The target is an archaeal dinitrogenase iron-molybdenum cofactor biosynthesis domain-containing protein.

Target sequence: MVHVERIEFGEIVIEGRRYAHDVTIHPDGRVTPRSGGHHIRREEVEVVLREGAEVVVVGCGIYGVAKMREEDVEALRSKGAEIHLLKSPDAVEVLKKLSGKRRVGAIIHVTC

Starting nanobody, numbered sequentially along the chain: EVQLVESGGGLVQAGGSLRLSCVASGITFGNYAMAWYRQPPGNERDWVATINGWGTFYADSVKGRFTVSRDNAKNTLYLQMNSLEPEDTATYYCWDARRDIWGQGTLVTVSS

Folding the sequences together gives this model.
Amino acid sequence: MVHVERIEFGEIVIEGRRYAHDVTIHPDGRVTPRSGGHHIRREEVEVVLREGAEVVVVGCGIYGVAKMREEDVEALRSKGAEIHLLKSPDAVEVLKKLSGKRRVGAIIHVTC
Amino acid sequence: EVQLVESGGGLVQAGGSLRLSCVASGITFGNYAMAWYRQPPGNERDWVATINGWGTFYADSVKGRFTVSRDNAKNTLYLQMNSLEPEDTATYYCWDARRDIWGQGTLVTVSS
């Protein structure tokens, strides 16, 4: 499981690497870029669920401006997904606690 | 009171098979993620397999040999272990991802 070190406005540091863009953190530890800005789509969450995520952490930006549609969250949860939607600094703290303990997927918006 | 109880462990010769069961009381599994982890003697707990609403997923070391399944009518999670190897020796734990609860474990010993 990858270790998230910190987040600042516009960047996230994961395993010593700086990412100046939004990221998807996969259950196997891969870190890939995401585009989509302030709209976090159901399909993005399903990517990590289809890879065996036991829990998904969604970082909604430093100020919480990024969102998922309520009906998308409900649809995923009705199919059994455990999803935490948090401001990205709080999401990073949750990821630190889950590291090494669960198969976690994450979708992190690093700006607003 | 929510409890998970594993059973089906024991001593088996290399190349043999075992089926582990995890029975839940006080809860209904539904589509929520459930997992098997194992702790080899003197080592940390390792992920083995996950079942979620999107499918079944396996650690590379067990892929093709182990099968996770569940029977919601019996409130039971299964792990079918085939072609067992000595390195599969461990205490196997059932885990409910949503509630973050573990069973007590069942010991599997694979002799050469």
């Amino acid at each position: 499981m990858v270790h998230v070190e910190r987040i600042e406005f516009g960047e996230i540091v994961i395993e010593g690497r700086r990412y100046a863009h939004d990221v998807t953190i996969h259950p196997d530890g891969r870190v890939t870029p995401r585009s989509g800005g302030h709209h976090i789509r159901r399909e993005e969450v399903e990517v990590v669920l289809r890879e065996g995520a036991e829990v998904v952490v969604v970082g909604c930006g430093i100020y919480g401006v990024a969102k998922m549609r309520e009906e998308d969250v409900e649809a995923l949860r009705s199919k059994g997904a455990e999803i935490h939607l948090l401001k990205s600094p709080d999401a990073v703290e949750v990821l630190k606690k889950l590291s090494g303990k669960r198969r976690v997927g994450a979708i992190i918006h690093v700006t607003c | 009171e929510v409890q998970l109880v594993e059973s089906g462990g024991g001593l088996v010769q290399a190349g043999g098979s075992l089926r582990l069961s995890c029975v839940a009381s006080g809860i209904t599994f539904g589509n929520y993620a459930m997992a098997w982890y194992r702790q080899p003697p003197g080592n940390e707990r390792d992920w083995v397999a996950t079942i979620n609403g999107w499918g079944t997923f396996y650690a590379d070391s067990v892929k093709g040999r182990f099968t996770v399944s569940r029977d919601n009518a019996k409130n039971t999670l299964y792990l079918q272990m085939n072609s067992l190897e000595p390195e599969d020796t461990a205490t196997y734990y059932c885990w409910d991802a949503r509630r973050d609860i573990w069973g007590q474990g069942t010991l599997v010993t694979v002799s050469s």

Every structure and effect on binding described here is a computed prediction, not a measurement.

Q: Binder Gly53, in CDR2, grazes target Lys79. In which direction does Gly53 to Asn push predicted binding?

A: Downward, so the starting design remains the baseline. Asn53 also only grazes Lys79, while binder Trp54 loses contact with target Glu46 and Leu76. The added side chain probably nudges its large neighbour out of position.

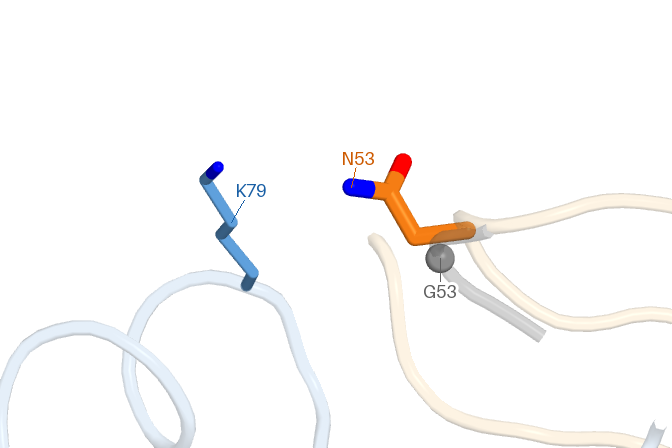
Gly53 to Asn beside target Lys79, with the old side chain in gray, the new one in orange and target residues in blue. Only one of the repeated predictions is pictured each time, with dashes for its possible hydrogen bonds; only those that persist from model to model count as bonds in the text.

Q: Binder Ala97, in CDR3, rests against target Glu54 and hydrogen-bonds through its backbone to target Arg102. Is the Ala97 to Gly variant predicted to bind worse?

A: No, better, and it becomes the baseline. Gly97 only brushes target Glu82, but binder framework residue Tyr37 now packs against Glu54. Removing the methyl group may give that glutamate room to settle.

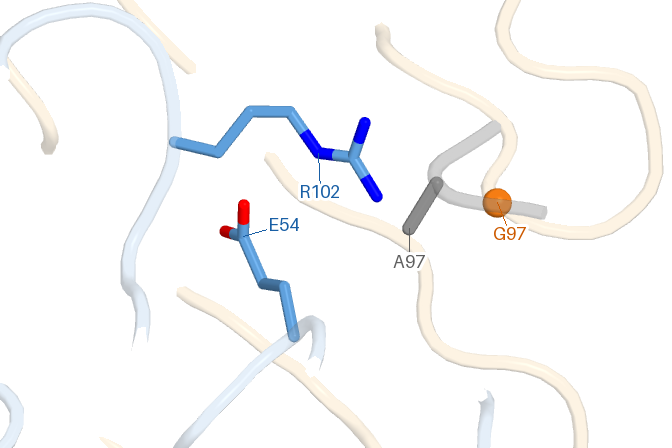
Ala97 to Gly, with target Glu54 and Arg102.

Q: Binder Phe57, in CDR2, lies across target Arg50, Glu51 and Gly52, and binder Asp100, in CDR3, forms a salt bridge with target Arg102. Can Phe57 to Leu with Asp100 to Ser be regarded as beneficial?

A: No, the pair is predicted to be highly detrimental. The nanobody docks differently, with Leu57 against target Glu54 and Ser100 skimming target Arg77 and Ile83. Losing a ring and a charge pair together may leave too little to hold the original orientation.

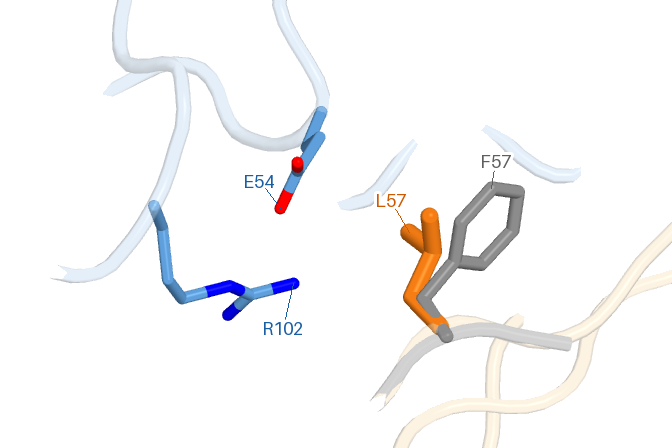
Phe57 to Leu, with the old binder laid onto the new pose and target Glu54 and Arg102 drawn.

Q: Binder Asn52, in CDR2, hydrogen-bonds to the target backbone at Leu49 and Ala53. What is Asn52 to Ile likely to do to binding?

A: Likely diminish it greatly, and no reliable complex is predicted. Isoleucine is close to asparagine in size, but its side chain cannot hydrogen-bond, so it would presumably cover those backbone groups without satisfying them.

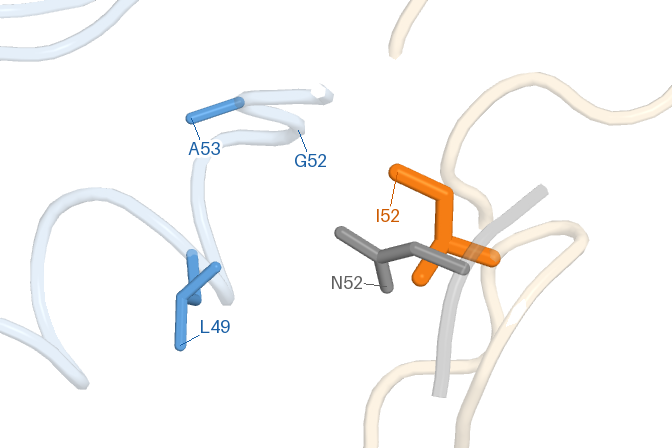
Asn52 to Ile, with target Leu49, Gly52 and Ala53.

Q: Binder Tyr32, in CDR1, packs against target Gly80, and binder Gly97 brushes target Glu82. Does Tyr32 to Met with Gly97 to Glu strengthen or weaken the modelled complex?

A: It weakens it severely, leaving the placement uncertain. A glutamate at 97 would bring bulk and negative charge near target Glu54 and Glu82. That is a plausible cause, though the methionine may contribute too.

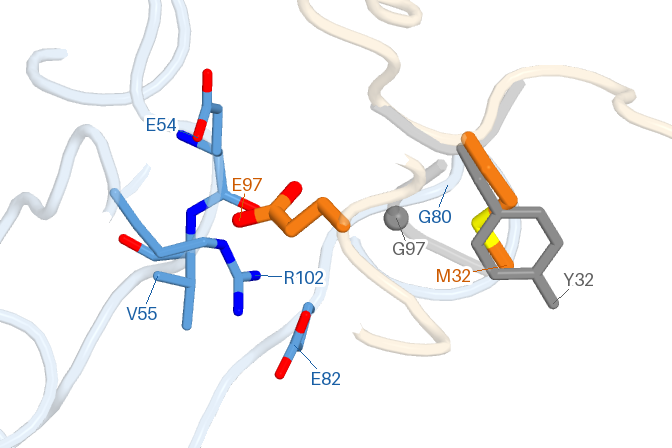
Gly97 to Glu and Tyr32 to Met, laid onto the earlier pose, with target Glu54, Val55, Gly80, Glu82 and Arg102.

Q: Binder Phe57 covers target Arg50 through Gly52, and binder Asp100 pairs with target Arg102. Evaluate Phe57 to Val with Asp100 to Asn: better binder, worse binder, or equivalent?

A: A worse binder, by prediction. Val57 keeps target Glu51 and Gly52 but misses Arg50, and neutral Asn100 only grazes Arg102. Binder Thr50 also shifts its packing from target Glu54 to Gly52. Either the smaller side chain or the lost salt bridge could be responsible.

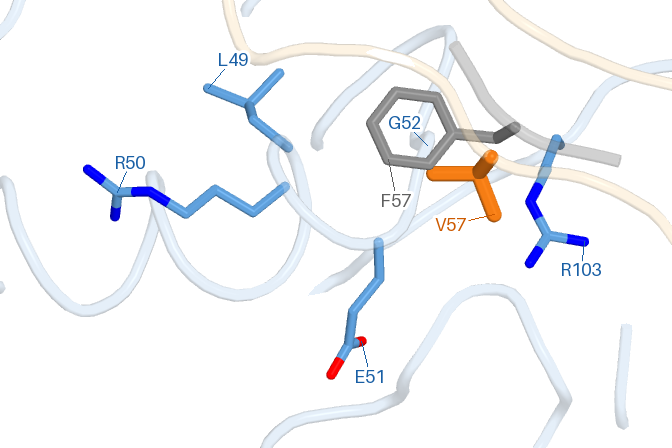
Phe57 to Val, with target Leu49, Arg50, Glu51, Gly52 and Arg103.

Q: Binder Tyr32 leans on target Gly80, and binder Gly53 just reaches target Lys79. Which way do Tyr32 to Asn and Gly53 to Ser together push predicted binding?

A: Upward, and both enter the baseline. Ser53 packs against Lys79 and hydrogen-bonds to its backbone. Asn32 makes little contact with Gly80, but binder Asn31 gains hydrogen bonds to the target backbone at Ser78 and Gly80. Small polar side chains seem to suit this helix end, where backbone groups are exposed, although the credit cannot be divided between the mutations.

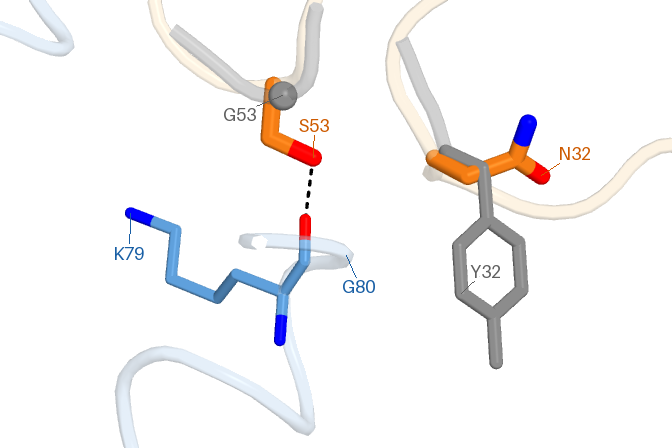
Gly53 to Ser and Tyr32 to Asn, with target Lys79 and Gly80.

Q: Binder Asn52 hydrogen-bonds to the backbone of target Leu49 and Ala53, and binder Ser53 to that of target Lys79. Is the variant with Asn52 to Ala and Ser53 to Ala expected to bind worse?

A: Yes, much worse, with no dependable docking. Alanine is unlikely to crowd either site, so the missing side-chain hydrogen bonds are the likelier explanation.

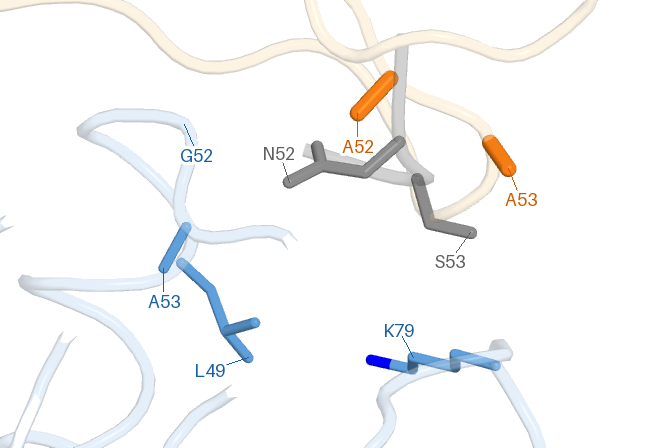
Asn52 to Ala and Ser53 to Ala, with target Leu49, Gly52, Ala53 and Lys79.

Q: Binder Phe57 rests on target Arg50, Glu51 and Gly52, and binder Trp95, in CDR3, on target Glu54 and Arg102. Can Phe57 to Asp with Trp95 to Phe be considered helpful for engaging the target?

A: No, the prediction is strongly unfavorable and gives no trustworthy pose. Aspartate would replace a broad ring with a negative charge near Glu51, while phenylalanine would offer less surface at 95. Their separate effects are unknown.

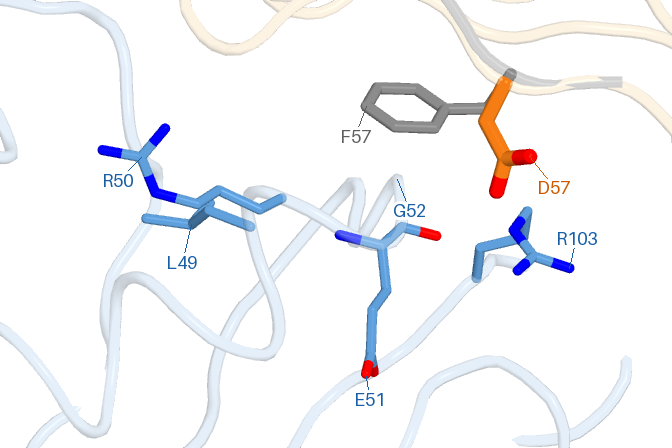
Phe57 to Asp, laid onto the earlier pose, with target Leu49, Arg50, Glu51, Gly52 and Arg103.

Q: Binder Ser53 sits against target Lys79 and hydrogen-bonds to its backbone. What is Ser53 to Gln likely to do to binding?

A: Likely reduce it sharply, and the modelled placement becomes unreliable. Glutamine can donate a hydrogen bond but is probably too long for the space. Together with the earlier asparagine, it suggests that position 53 needs to stay small.

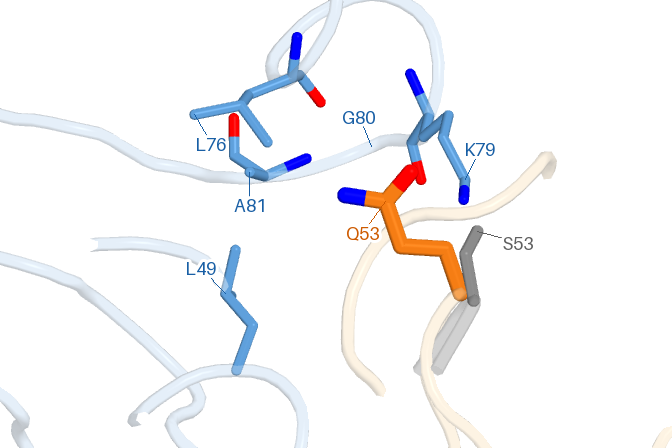
Ser53 to Gln, laid onto the earlier pose, with target Leu49, Leu76, Lys79, Gly80 and Ala81.

Q: Binder Asn32 is in faint contact with target Gly80. Does Asn32 to Leu strengthen or weaken the predicted complex?

A: It weakens it. Leu32 touches Gly80 just as faintly, and the changes lie elsewhere. Binder Thr50 loses its hydrogen bond to target Glu54, binder Trp95 its packing there, and binder Asp100 its salt bridge to target Arg102. New contacts from binder Asn31, Ala35 and Tyr37 apparently do not compensate, and the local contacts do not explain the shift.

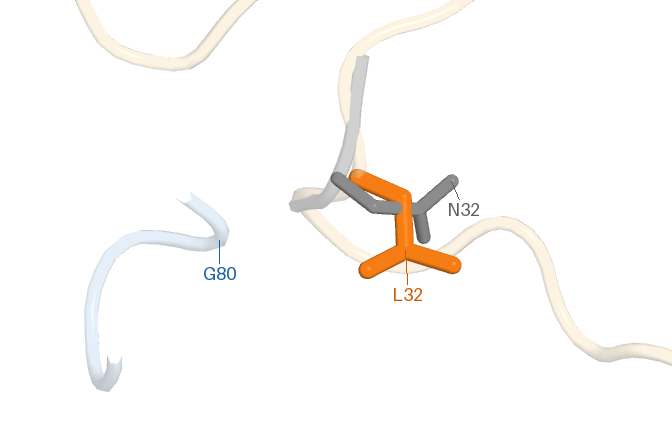
Asn32 to Leu beside target Gly80.

Q: Binder Trp95 packs against target Glu54 and Arg102. How does Trp95 to Arg rate: better binder, worse binder, or equivalent?

A: A better binder in the prediction, and the new baseline. Arg95 forms a salt bridge with Glu54. Binder Ala35 now packs on Glu54, binder Tyr37 hydrogen-bonds to the backbone of target Arg103, and binder Thr50 moves its hydrogen bond from Glu54 to the backbone of target Gly52. Giving the glutamate a positive partner seems to outweigh both the nearby like charge of Arg102 and the loss of binder Asp100's salt bridge to it.

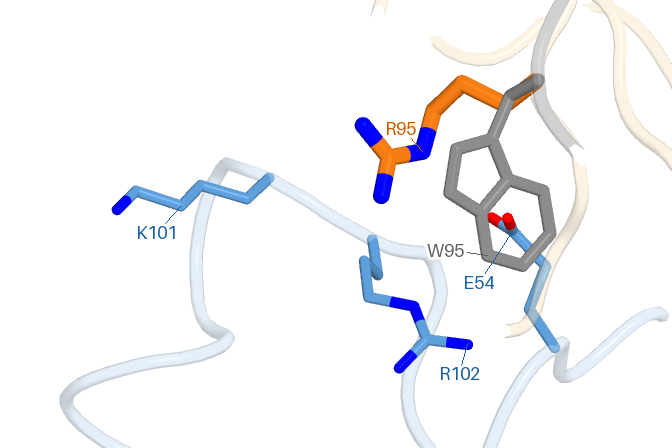
Trp95 to Arg, with target Glu54, Lys101 and Arg102.

Q: Binder Asn52 now hydrogen-bonds to the backbone of target Leu49, and binder Ser53 to that of target Lys79. In which direction do Asn52 to Asp and Ser53 to Asp move predicted binding?

A: Steeply downward, with no convincing pose. The partners at these helix ends are probably carbonyl oxygens, which need hydrogen-bond donors. Charged aspartate cannot donate and would tend to be repelled.

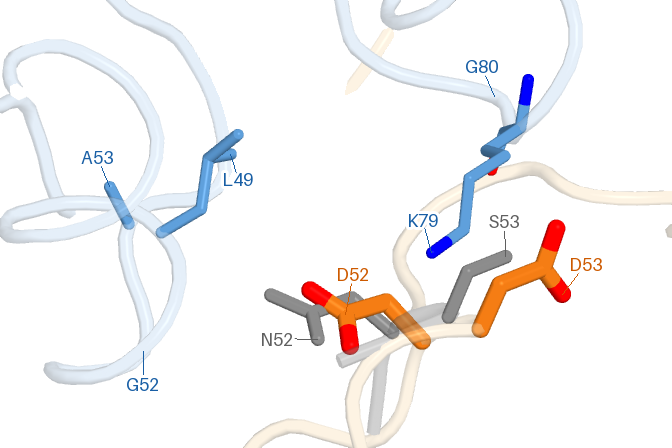
Asn52 to Asp and Ser53 to Asp, laid onto the earlier pose, with target Leu49, Gly52, Ala53, Lys79 and Gly80.

Q: Binder Asn31, in CDR1, hydrogen-bonds to the backbone of target Ser78 and Gly80 and packs on Lys79, while binder Phe57 covers target Arg50 through Gly52. Will the variant with Asn31 to His and Phe57 to Trp be predicted to bind worse?

A: Yes, worse. Trp57 keeps the packing and adds a hydrogen bond to the Arg50 backbone, whereas His31 keeps only the contact with Lys79. The lost bonds at 31 look like the cost, but tryptophan is not tested alone.

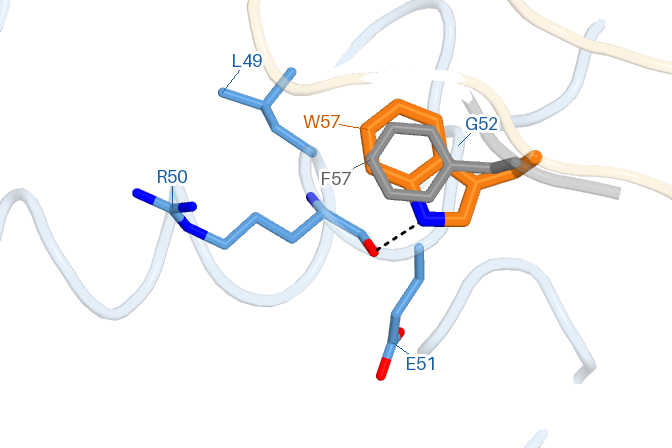
Phe57 to Trp, with target Leu49, Arg50, Glu51 and Gly52.

Q: Binder Thr50, in CDR2, packs on target Gly52 and hydrogen-bonds to its backbone, and binder Arg95 pairs with target Glu54. Can Thr50 to Phe with Arg95 to Glu be regarded as beneficial?

A: No, it is predicted to be very harmful. Phe50 lies against target Gly52, Ala53 and Glu54 but loses the hydrogen bond, and Glu95 puts a negative charge beside Glu54. Binder Ala35 and Tyr37 both lose hold of that glutamate. Repulsion and crowding may each play a part.

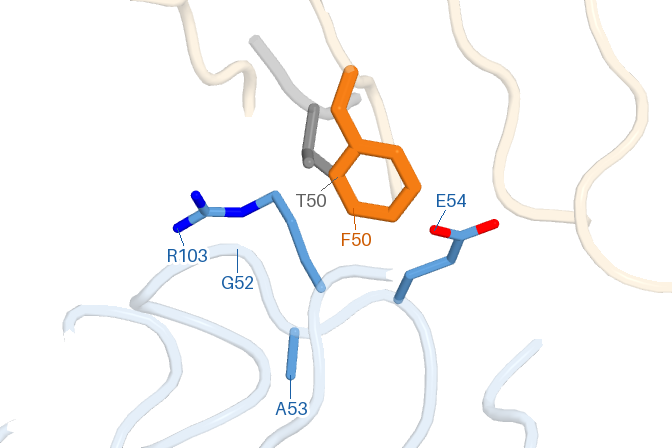
Thr50 to Phe, with target Gly52, Ala53, Glu54 and Arg103.

Q: Binder Asp100 now only skims target Lys101. What is Asp100 to Gly likely to do to binding?

A: Likely diminish it. Gly100 has no lasting contact with the target, although binder Asn31 gains a hydrogen bond to the backbone of target Lys79. The contacts explain little here. Aspartate may help through longer-range attraction to the target's basic loop, or by steadying CDR3.

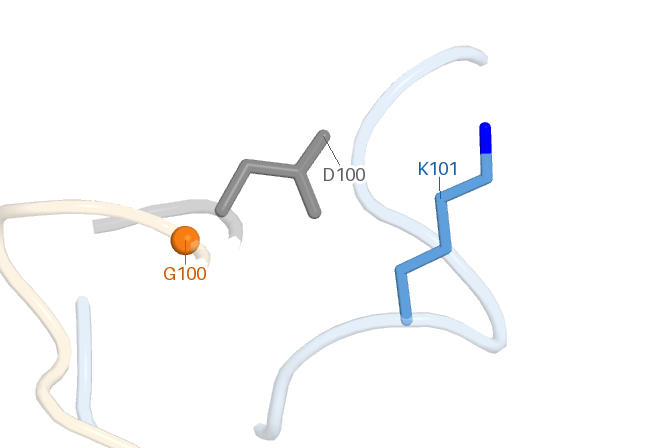
Asp100 to Gly near target Lys101.

Q: Binder Asn52 bonds to the backbone of target Leu49, and binder Arg95 forms its salt bridge with target Glu54. Does Asn52 to Asp with Arg95 to Glu strengthen or weaken the modelled complex?

A: It weakens it greatly, and no credible arrangement emerges. One mutation removes a hydrogen-bond donor and the other would turn attraction into repulsion, so either could be enough.

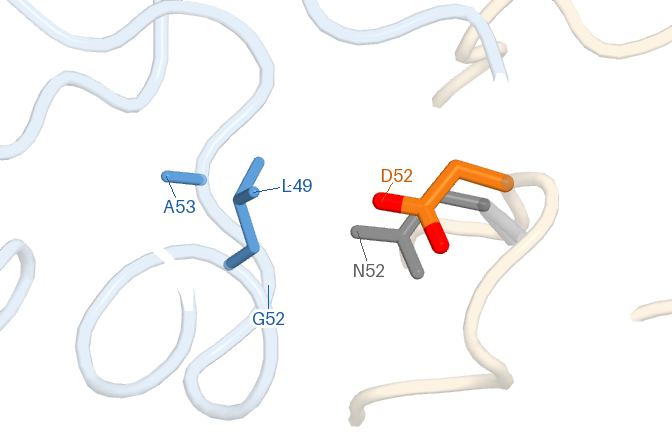
Asn52 to Asp, laid onto the earlier pose, with target Leu49, Gly52 and Ala53.

Q: Binder Asn52 reaches the backbone of target Leu49 with its amide. Evaluate Asn52 to Gln: better, worse, or equivalent?

A: Far worse, according to the prediction, and without a settled pose. Glutamine carries the same amide one carbon farther out, which suggests that this site needs the right reach as well as the right chemistry.

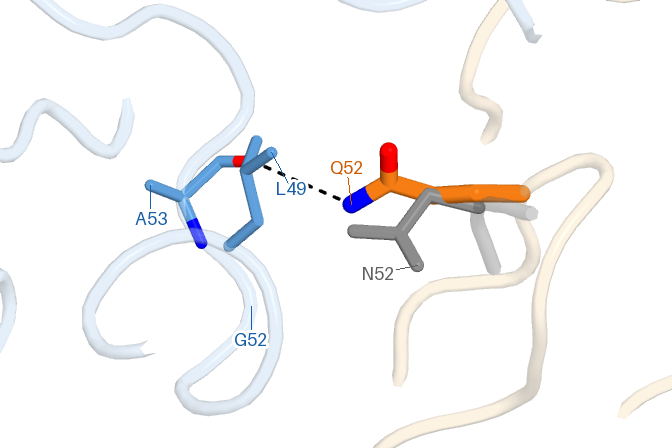
Asn52 to Gln, with target Leu49, Gly52 and Ala53.

Q: Binder Phe57 packs against target Arg50, Glu51 and Gly52. In which direction does Phe57 to Leu, on its own, push predicted binding?

A: Downward, so the baseline stands. Like valine earlier, leucine keeps Glu51 and Gly52 but misses Arg50. An aromatic ring seems necessary to span all three.

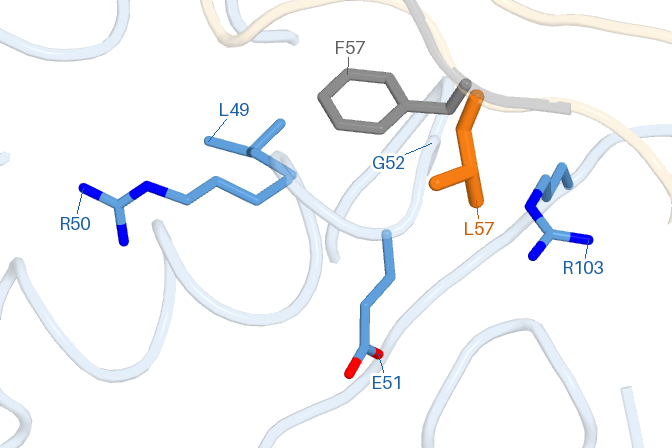
Phe57 to Leu, with target Leu49, Arg50, Glu51, Gly52 and Arg103.

Q: Which design is best overall?

A: The one carrying Tyr32 to Asn, Gly53 to Ser, Trp95 to Arg and Ala97 to Gly. It is predicted to bind far better than the starting nanobody, with a confidently modelled interface.

Final sequence: EVQLVESGGGLVQAGGSLRLSCVASGITFGNNAMAWYRQPPGNERDWVATINSWGTFYADSVKGRFTVSRDNAKNTLYLQMNSLEPEDTATYYCRDGRRDIWGQGTLVTVSS

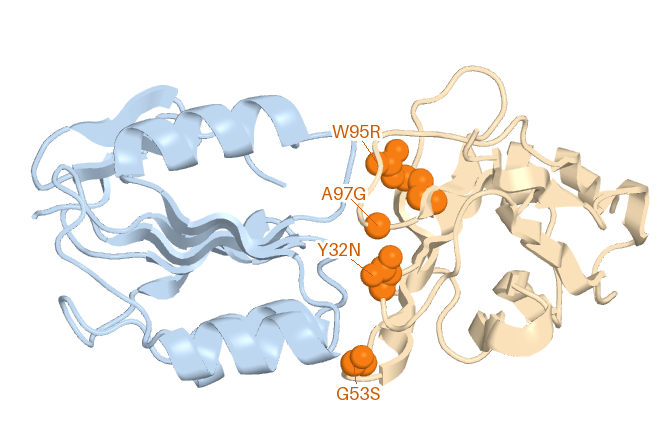
The whole final complex, with the target in pale blue, the binder in pale orange and side chains that differ from the start as orange spheres.

Q: What does this target want from a binder?

A: The predictions favor short hydrogen-bonding side chains facing the target backbone at two helix ends. Binder Asn52 serves target Leu49, and every variant that replaces it fares far worse. Binder Ser53 and Asn31 serve target Ser78 through Gly80, with asparagine preferred to leucine at 32, and binder Thr50 bonds to target Gly52.

Aromatic rings supply the packing. Binder Trp54, which is never mutated, sits among target Glu46, Leu49, Arg50, Leu76, Lys79 and Ala81, while binder Phe57 spans target Arg50 through Gly52.

Around target Glu54, the predictions favor a positive partner in binder Arg95, supported by Ala35 and Tyr37. They also favor glycine at 97, whose backbone bonds to target Arg102 in the final design, and aspartate at 100. Binder Tyr37 and Trp47 hold target Arg103.

The things to avoid are any replacement of binder Asn52, side chains larger than serine at 53, and aliphatic residues at 57. Acids at binder 52, 53, 57, 95 or 97 also look unfavorable, though each appears only alongside another mutation.